Nanobody variants against co-chaperonin GroES

The target is co-chaperonin GroES: MSDQATTLKIKPLGDRILVKREEEASTARGGIILPDTAKKKQDRAEVLALGTGKKDDKGQQLPFEVQVGNIVLIDKYSGQELTVEGEEYVIVQMSEVIAVLQ

The starting binder is a nanobody, numbered sequentially rather than by an antibody scheme: QVQLQESGGGLVQPGGSLRLSCAASGFTQSIYGMGWFRQAPGKEREFVAASRWSNGSTNYADSVKGRFTISTDNAKNTVYLQMNSLNSGDTAVYYCAAILALVIGPVTVDLVDYWGQGTQVTVSS

All structures and outcomes here are model predictions, and none has been checked by experiment.

1. The binder's S30, in CDR1, has no assignable contacts because the starting design cannot be placed reliably on the target. If S30G were the only difference from that design, would predicted binding remain the same? No, it would increase. The binder now settles into a pose, with G30 grazing the target's L50 and V68. Such light contact explains little, but glycine may let the loop bend or approach more closely. This variant becomes the reference, the best design so far and the basis for further replacements.

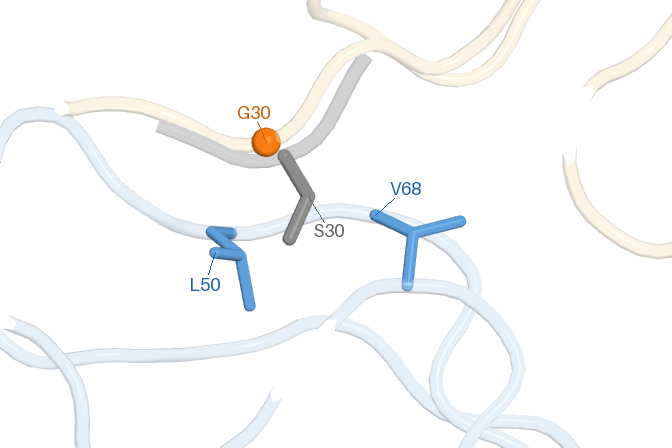
S30G near the target's L50 and V68, with the old binder laid onto the new pose, the old side chain gray, the new residue orange and target residues blue. Throughout, dashed lines are the polar contacts of just the one model drawn; the text follows the consensus of the predictions, so the two can differ.

2. In CDR3, the binder's L102 hydrogen-bonds backbone to backbone with the target's I10 and rests against I10, L18 and Y89. Which better describes the L102T variant in the predictions: a stronger binder than the reference, or a weaker one? A much weaker one. No reliable pose remains. Threonine is shorter and more polar than leucine, so it probably fills this hydrophobic patch poorly. L102 stays.

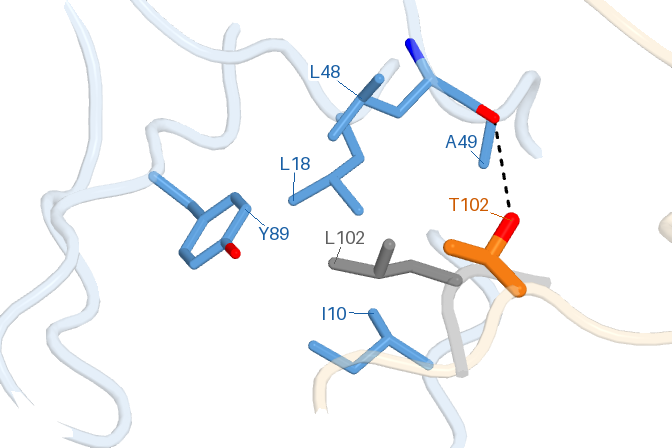
L102T with the target's I10, L18, L48, A49 and Y89.

3. The next variant combines S54Y, L100W and L102W. In CDR2, S54 skims the target's E46, V68 and G69; in CDR3, L100 makes a backbone hydrogen bond to K11, and L102 pairs with I10 while touching I10, L18 and Y89. Is the variant expected to retain, exceed or fall short of the reference's binding? It falls short. Y54 lies against V68, W100 trades the hydrogen bond for packing against K11, and W102 adds L48 to leucine's contacts. In CDR1, F27 gains contact with the target's Q61 and F64, and Q29 gains P63 but loses a hydrogen bond to K11. The lost bonds may outweigh the added packing, though no single replacement can be blamed. None is kept.

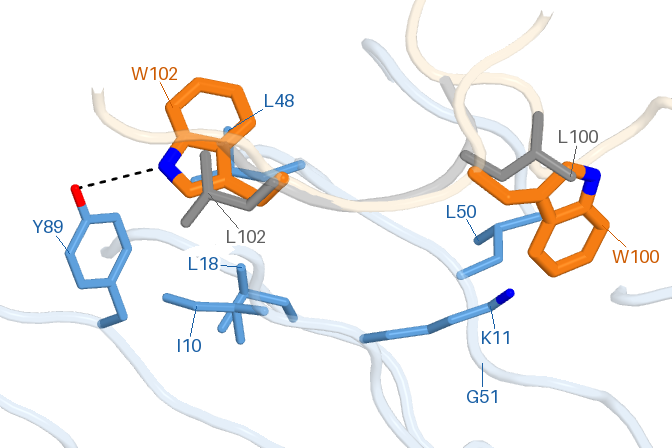
L102W and L100W with target residues including I10, K11, L18, L48 and Y89.

4. The binder's I104, in CDR3, pairs its backbone with the target's L8 and nestles against V84 and Y89. Would I104S hurt the binder's modelled grip on the target? Yes, it would weaken it greatly. The model no longer finds a dependable pose. Serine could make the same backbone bond, so the likely cause is the loss of hydrophobic bulk against V84 and Y89. I104 stays.

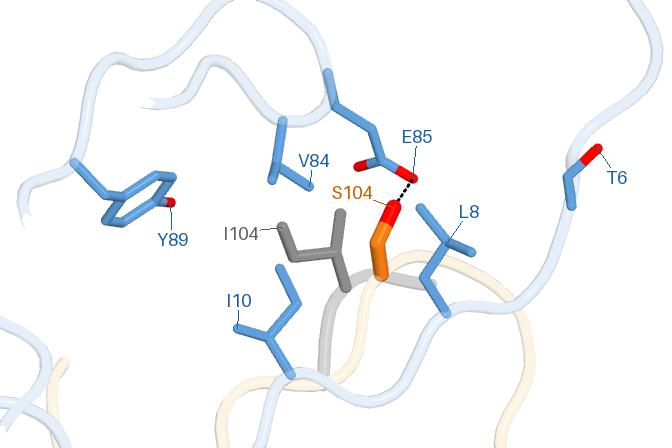
I104S with target residues including L8, I10, V84 and Y89.

5. Farther along CDR3, L111 lies against the target's T7 and K9 and makes a backbone hydrogen bond to K9. Does L111R represent an improvement in predicted binding? No, a regression. The variant's placement is uncertain. Arginine puts a positive charge beside a lysine, which plausibly suits this spot less than a nonpolar group resting along the lysine's hydrocarbon stem. The reference is unchanged.

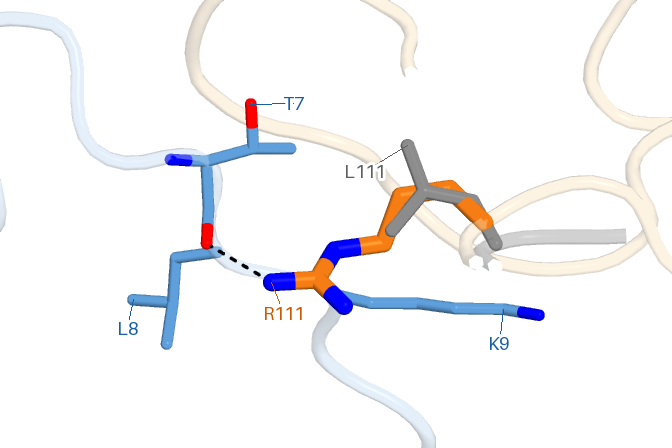
L111R with the target's T7, L8 and K9.

6. P106, also in CDR3, sits against A5 near the target's N terminus and makes a backbone hydrogen bond to T7. If P106F were the only difference from the reference, would computed binding remain the same? No, it would drop sharply. There is no trustworthy pose from which to read a cause. A rigid, bulky aromatic ring may be hard to accommodate at this point in the loop. The replacement is dropped.

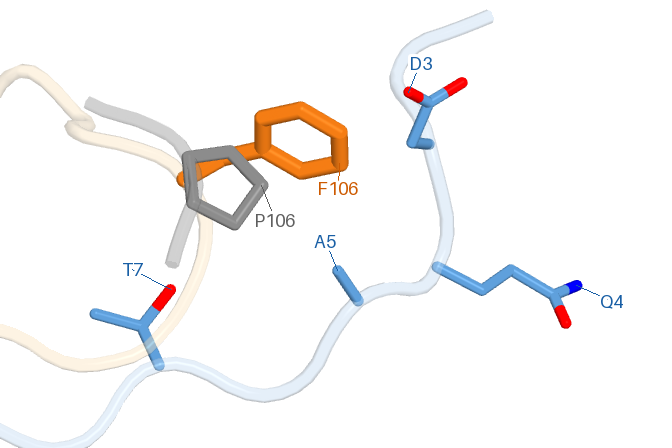
P106F with the target's D3, Q4, A5 and T7.

7. S54Q, L100I and I104L come together. The binder's S54 brushes the target's E46, V68 and G69, L100 bonds through its backbone to K11, and I104 pairs with L8 while contacting V84 and Y89. Is this variant predicted to be a stronger binder than the reference, or a weaker one? A far weaker one. It has no convincing pose. Swapping leucine and isoleucine preserves hydrophobicity but moves a branch point, which could disturb a closely fitted CDR3, although the effect cannot be separated from that of S54Q. All three are discarded.

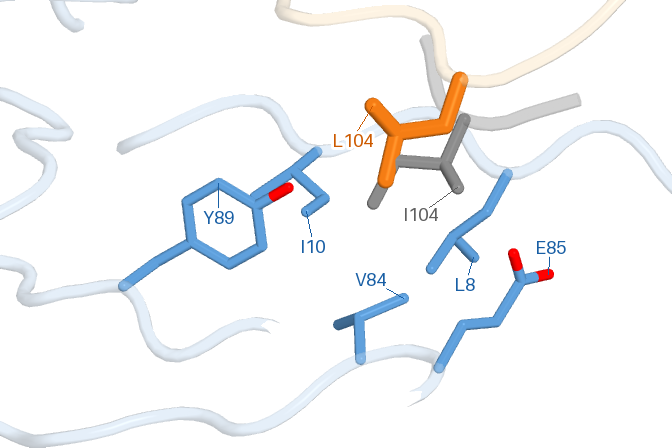
I104L with target residues including L8, I10, V84 and Y89.

8. The binder's Y32, in CDR1, makes only glancing contact with the target's L48. Does the Y32V variant retain, exceed or fall short of the reference's predicted binding? It exceeds it by a wide margin. V32 fits against the target's A49, and the binder's V103 gains contact with K9. A compact hydrophobic side chain probably seats against this strand better than a large tyrosine, letting CDR3 settle too. This variant, carrying S30G and Y32V, becomes the reference.

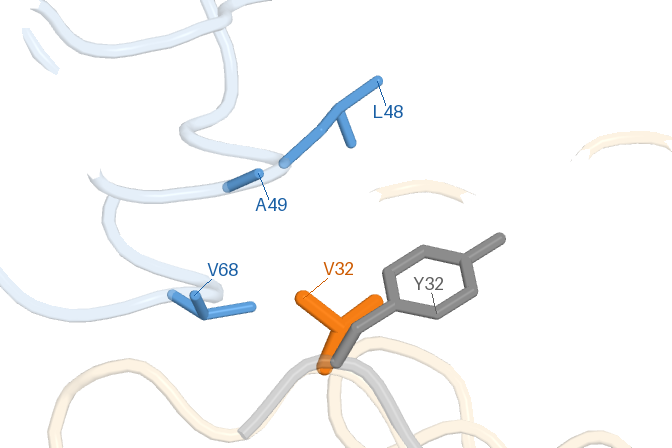
Y32V with the target's L48, A49 and V68.

9. The binder's L102 still pairs with the target's I10 and contacts I10, L18 and Y89. Would L102I hurt the predicted grip? Yes, severely. I102 keeps the backbone bond and the contacts with I10 and L18, but touches L48 in place of Y89. Like threonine, isoleucine branches right next to the backbone, a shape that seems ill suited to spanning this patch. Hydrophobicity alone appears insufficient, and L102 stays.

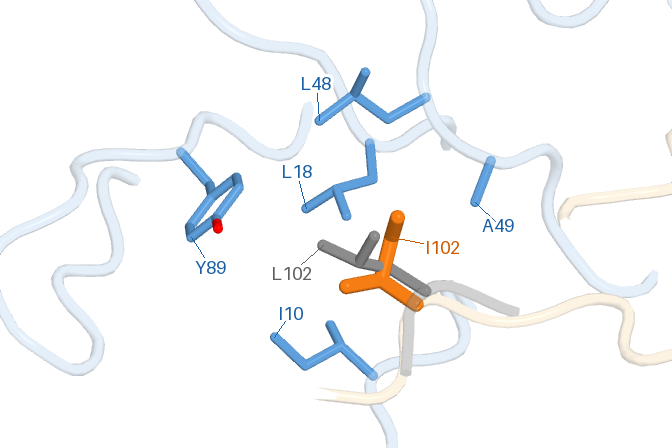
L102I with the target's I10, L18, L48, A49 and Y89.

10. In CDR1, Q29 lies against the target's L50, P63, F64 and Q67, hydrogen-bonds to the backbone of F64 and V66, and pairs its own backbone with V68. Does Q29I represent an improvement in modelled binding? No, a large regression. The binder cannot be placed with confidence. Isoleucine has no amide to bond with the exposed backbone of this target loop, so the replacement probably removes a polar anchor. Q29 is retained.

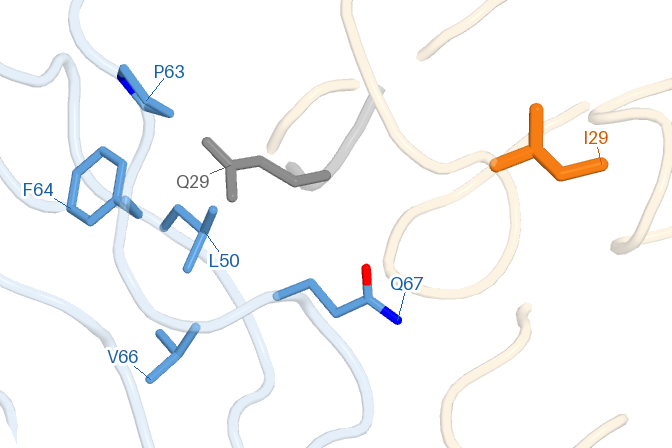
Q29I, with the variant laid onto the earlier design's pose, beside the target's L50, P63, F64, V66 and Q67.

11. This variant joins I31Y and V32I in CDR1 with L102F in CDR3. I31 grazes the target's V68, V32 sits against A49, and L102 pairs with I10 and contacts I10, L18 and Y89. If these were the only differences from the reference, would predicted binding remain the same? No, it would decrease greatly. Y31 and I32 touch what their predecessors did, and F102 adds L48, but the binder's L100 loses its backbone hydrogen bond to K11. The extra bulk may nudge CDR3 out of position, though the contacts do not reveal which replacement is responsible. None is carried forward.

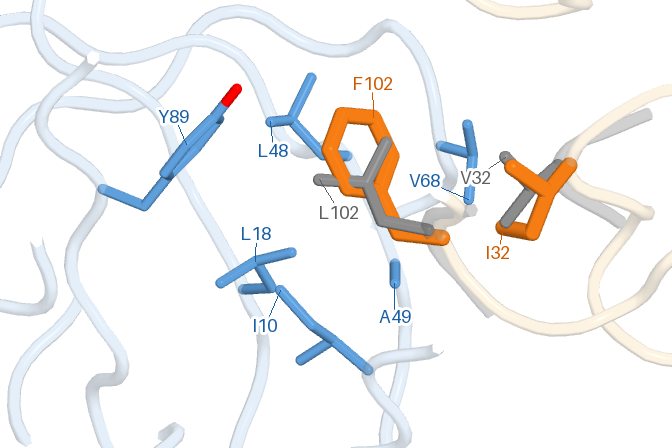
L102F and V32I with the target's I10, L18, L48, A49, V68 and Y89.

12. A101Y, I104V and G105Y all fall in CDR3. A101 lies against the target's K9 and K11, I104 pairs with L8 and contacts V84 and Y89, and G105 skims T6 and T7. Which better describes the variant's expected behavior: stronger binding than the reference, or weaker? Much weaker. No credible pose emerges. Tyrosines in place of tiny residues could crowd the target's backbone, and valine offers less hydrophobic surface at 104, but these possibilities cannot be told apart. The reference stands.

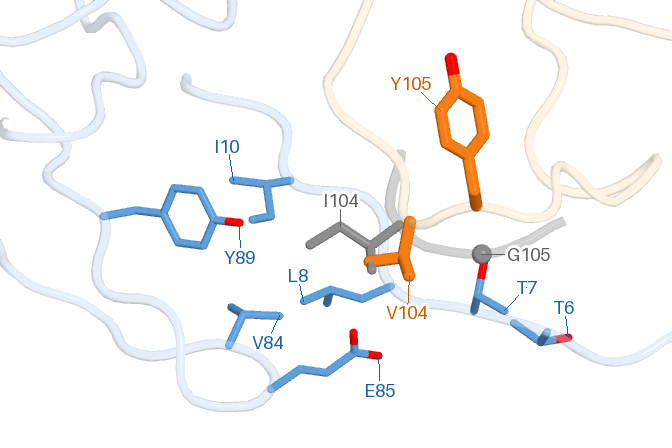
I104V and G105Y with target residues including T6, T7, L8, V84 and Y89.

13. L102W, P106R and L111F also alter CDR3. L102 pairs with the target's I10 and contacts I10, L18 and Y89; P106 touches A5 and bonds to T7; L111 touches T7 and K9 and bonds to K9. Is the variant computed to retain, exceed or fall short of the reference's binding? It exceeds it. W102 keeps leucine's contacts, reaches L48 and hydrogen-bonds to Y89, while F111 adds L8 to the existing contacts. R106 only brushes T7, and the binder's V103 loses contact with K9. Broader aromatic packing and the new bond plausibly outweigh the losses, but no replacement earns the credit alone, and L102W also appeared in variant 3, which fared worse than its reference. All three enter the new reference.

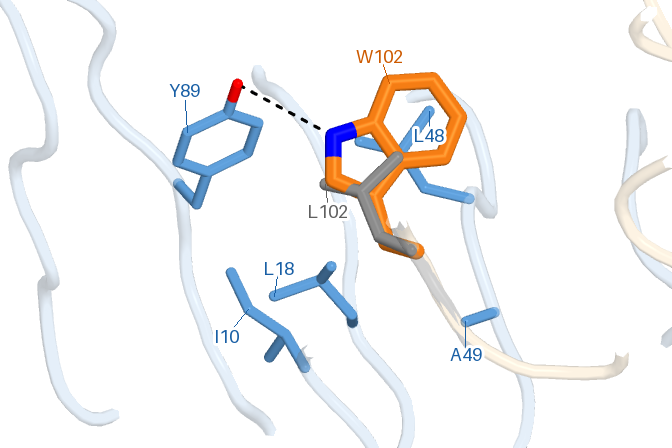
L102W with the target's I10, L18, L48, A49 and Y89.

14. The binder's V107, in CDR3, has no consistent contact with the target. Would V107I hurt the modelled grip? No, binding should hold about steady. I107 makes no lasting contact either, so its extra carbon probably has little to act on. The reference keeps V107.

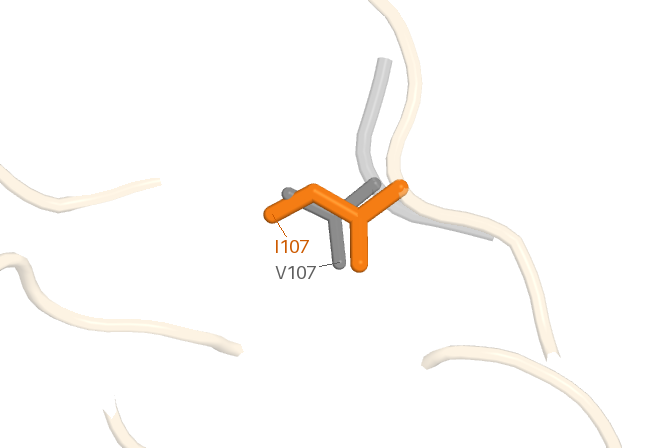
V107I, with no target residue close enough to be drawn.

15. In CDR1, F27 leans against the target's F64. Does F27I represent an improvement in predicted binding? No, it is about the same. I27 makes no persistent contact with the target, which suggests that the meeting of the two aromatic rings contributes little. The reference keeps F27.

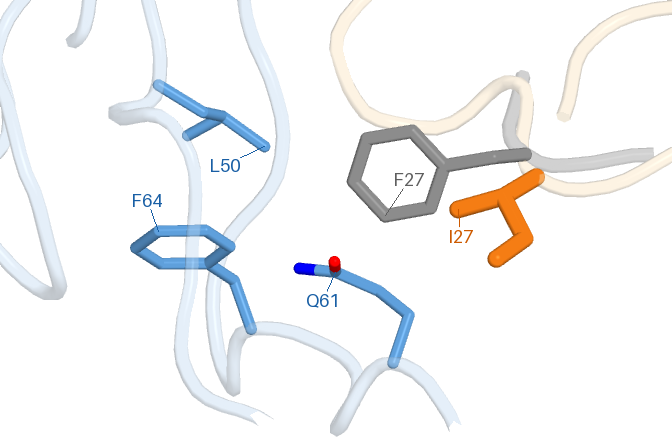
F27I with the target's L50, Q61 and F64.

16. The binder's A101, in CDR3, sits against the target's K9 and K11. If A101V were the only difference from the reference, would computed binding remain the same? No, it would fall steeply. V101 touches the same lysines, but the binder's F111 loses its backbone hydrogen bond to K9, and D113 loses its salt bridge with K9. The larger side chain probably displaces that lysine or the loop around it. A101 stays.

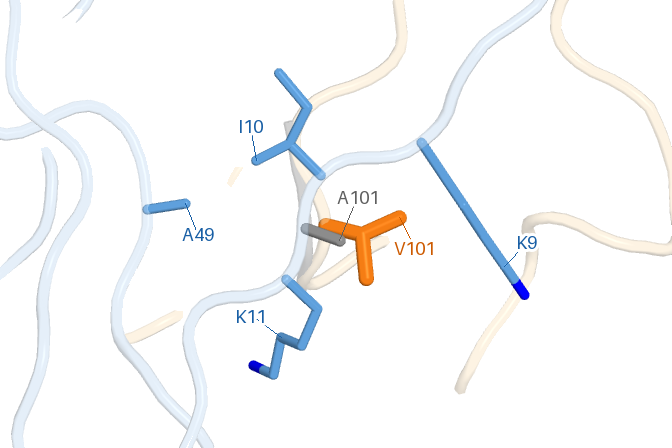
A101V with the target's K9, I10, K11 and A49.

The best design overall is variant 13, which carries S30G, Y32V, L102W, P106R and L111F. It has a confidently modelled interface and is predicted to bind far better than the start. Its sequence is: QVQLQESGGGLVQPGGSLRLSCAASGFTQGIVGMGWFRQAPGKEREFVAASRWSNGSTNYADSVKGRFTISTDNAKNTVYLQMNSLNSGDTAVYYCAAILAWVIGRVTVDFVDYWGQGTQVTVSS

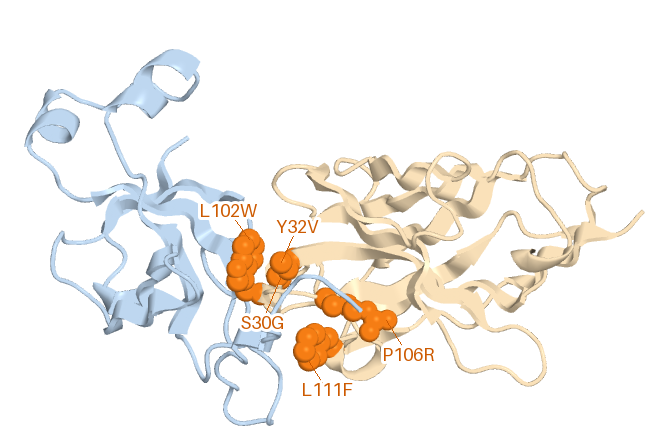
The whole final complex, with the target pale blue, the binder pale orange and the side chains that differ from the start as orange spheres.

Against GroES, the predictions favor a CDR3 that runs along the target's L8 to K11 strand, with backbone hydrogen bonds from binder positions 100, 102, 104 and 111. Position 102 suits a large hydrophobic side chain that spans the target's I10, L18 and Y89, either leucine or, alongside R106 and F111, tryptophan. Isoleucine at 104 covers L8, V84 and Y89. Around the target's K9, the favored arrangement is a small alanine at 101, a nonpolar leucine or phenylalanine at 111, and aspartate at 113 for the salt bridge.

In CDR1, the predictions favor glutamine at 29 to bond with the backbone of the target's F64 to V68 loop, glycine at 30, and a compact valine at 32 against A49. Positions 27 and 107 tolerate isoleucine without benefit. The predictions argue against threonine or isoleucine at 102, serine at 104, added bulk at 101, phenylalanine at 106, arginine at 111 and the loss of the amide at 29. Extra packing tends not to pay when it comes at the expense of the hydrogen bonds and salt bridge at the target's K9 and K11.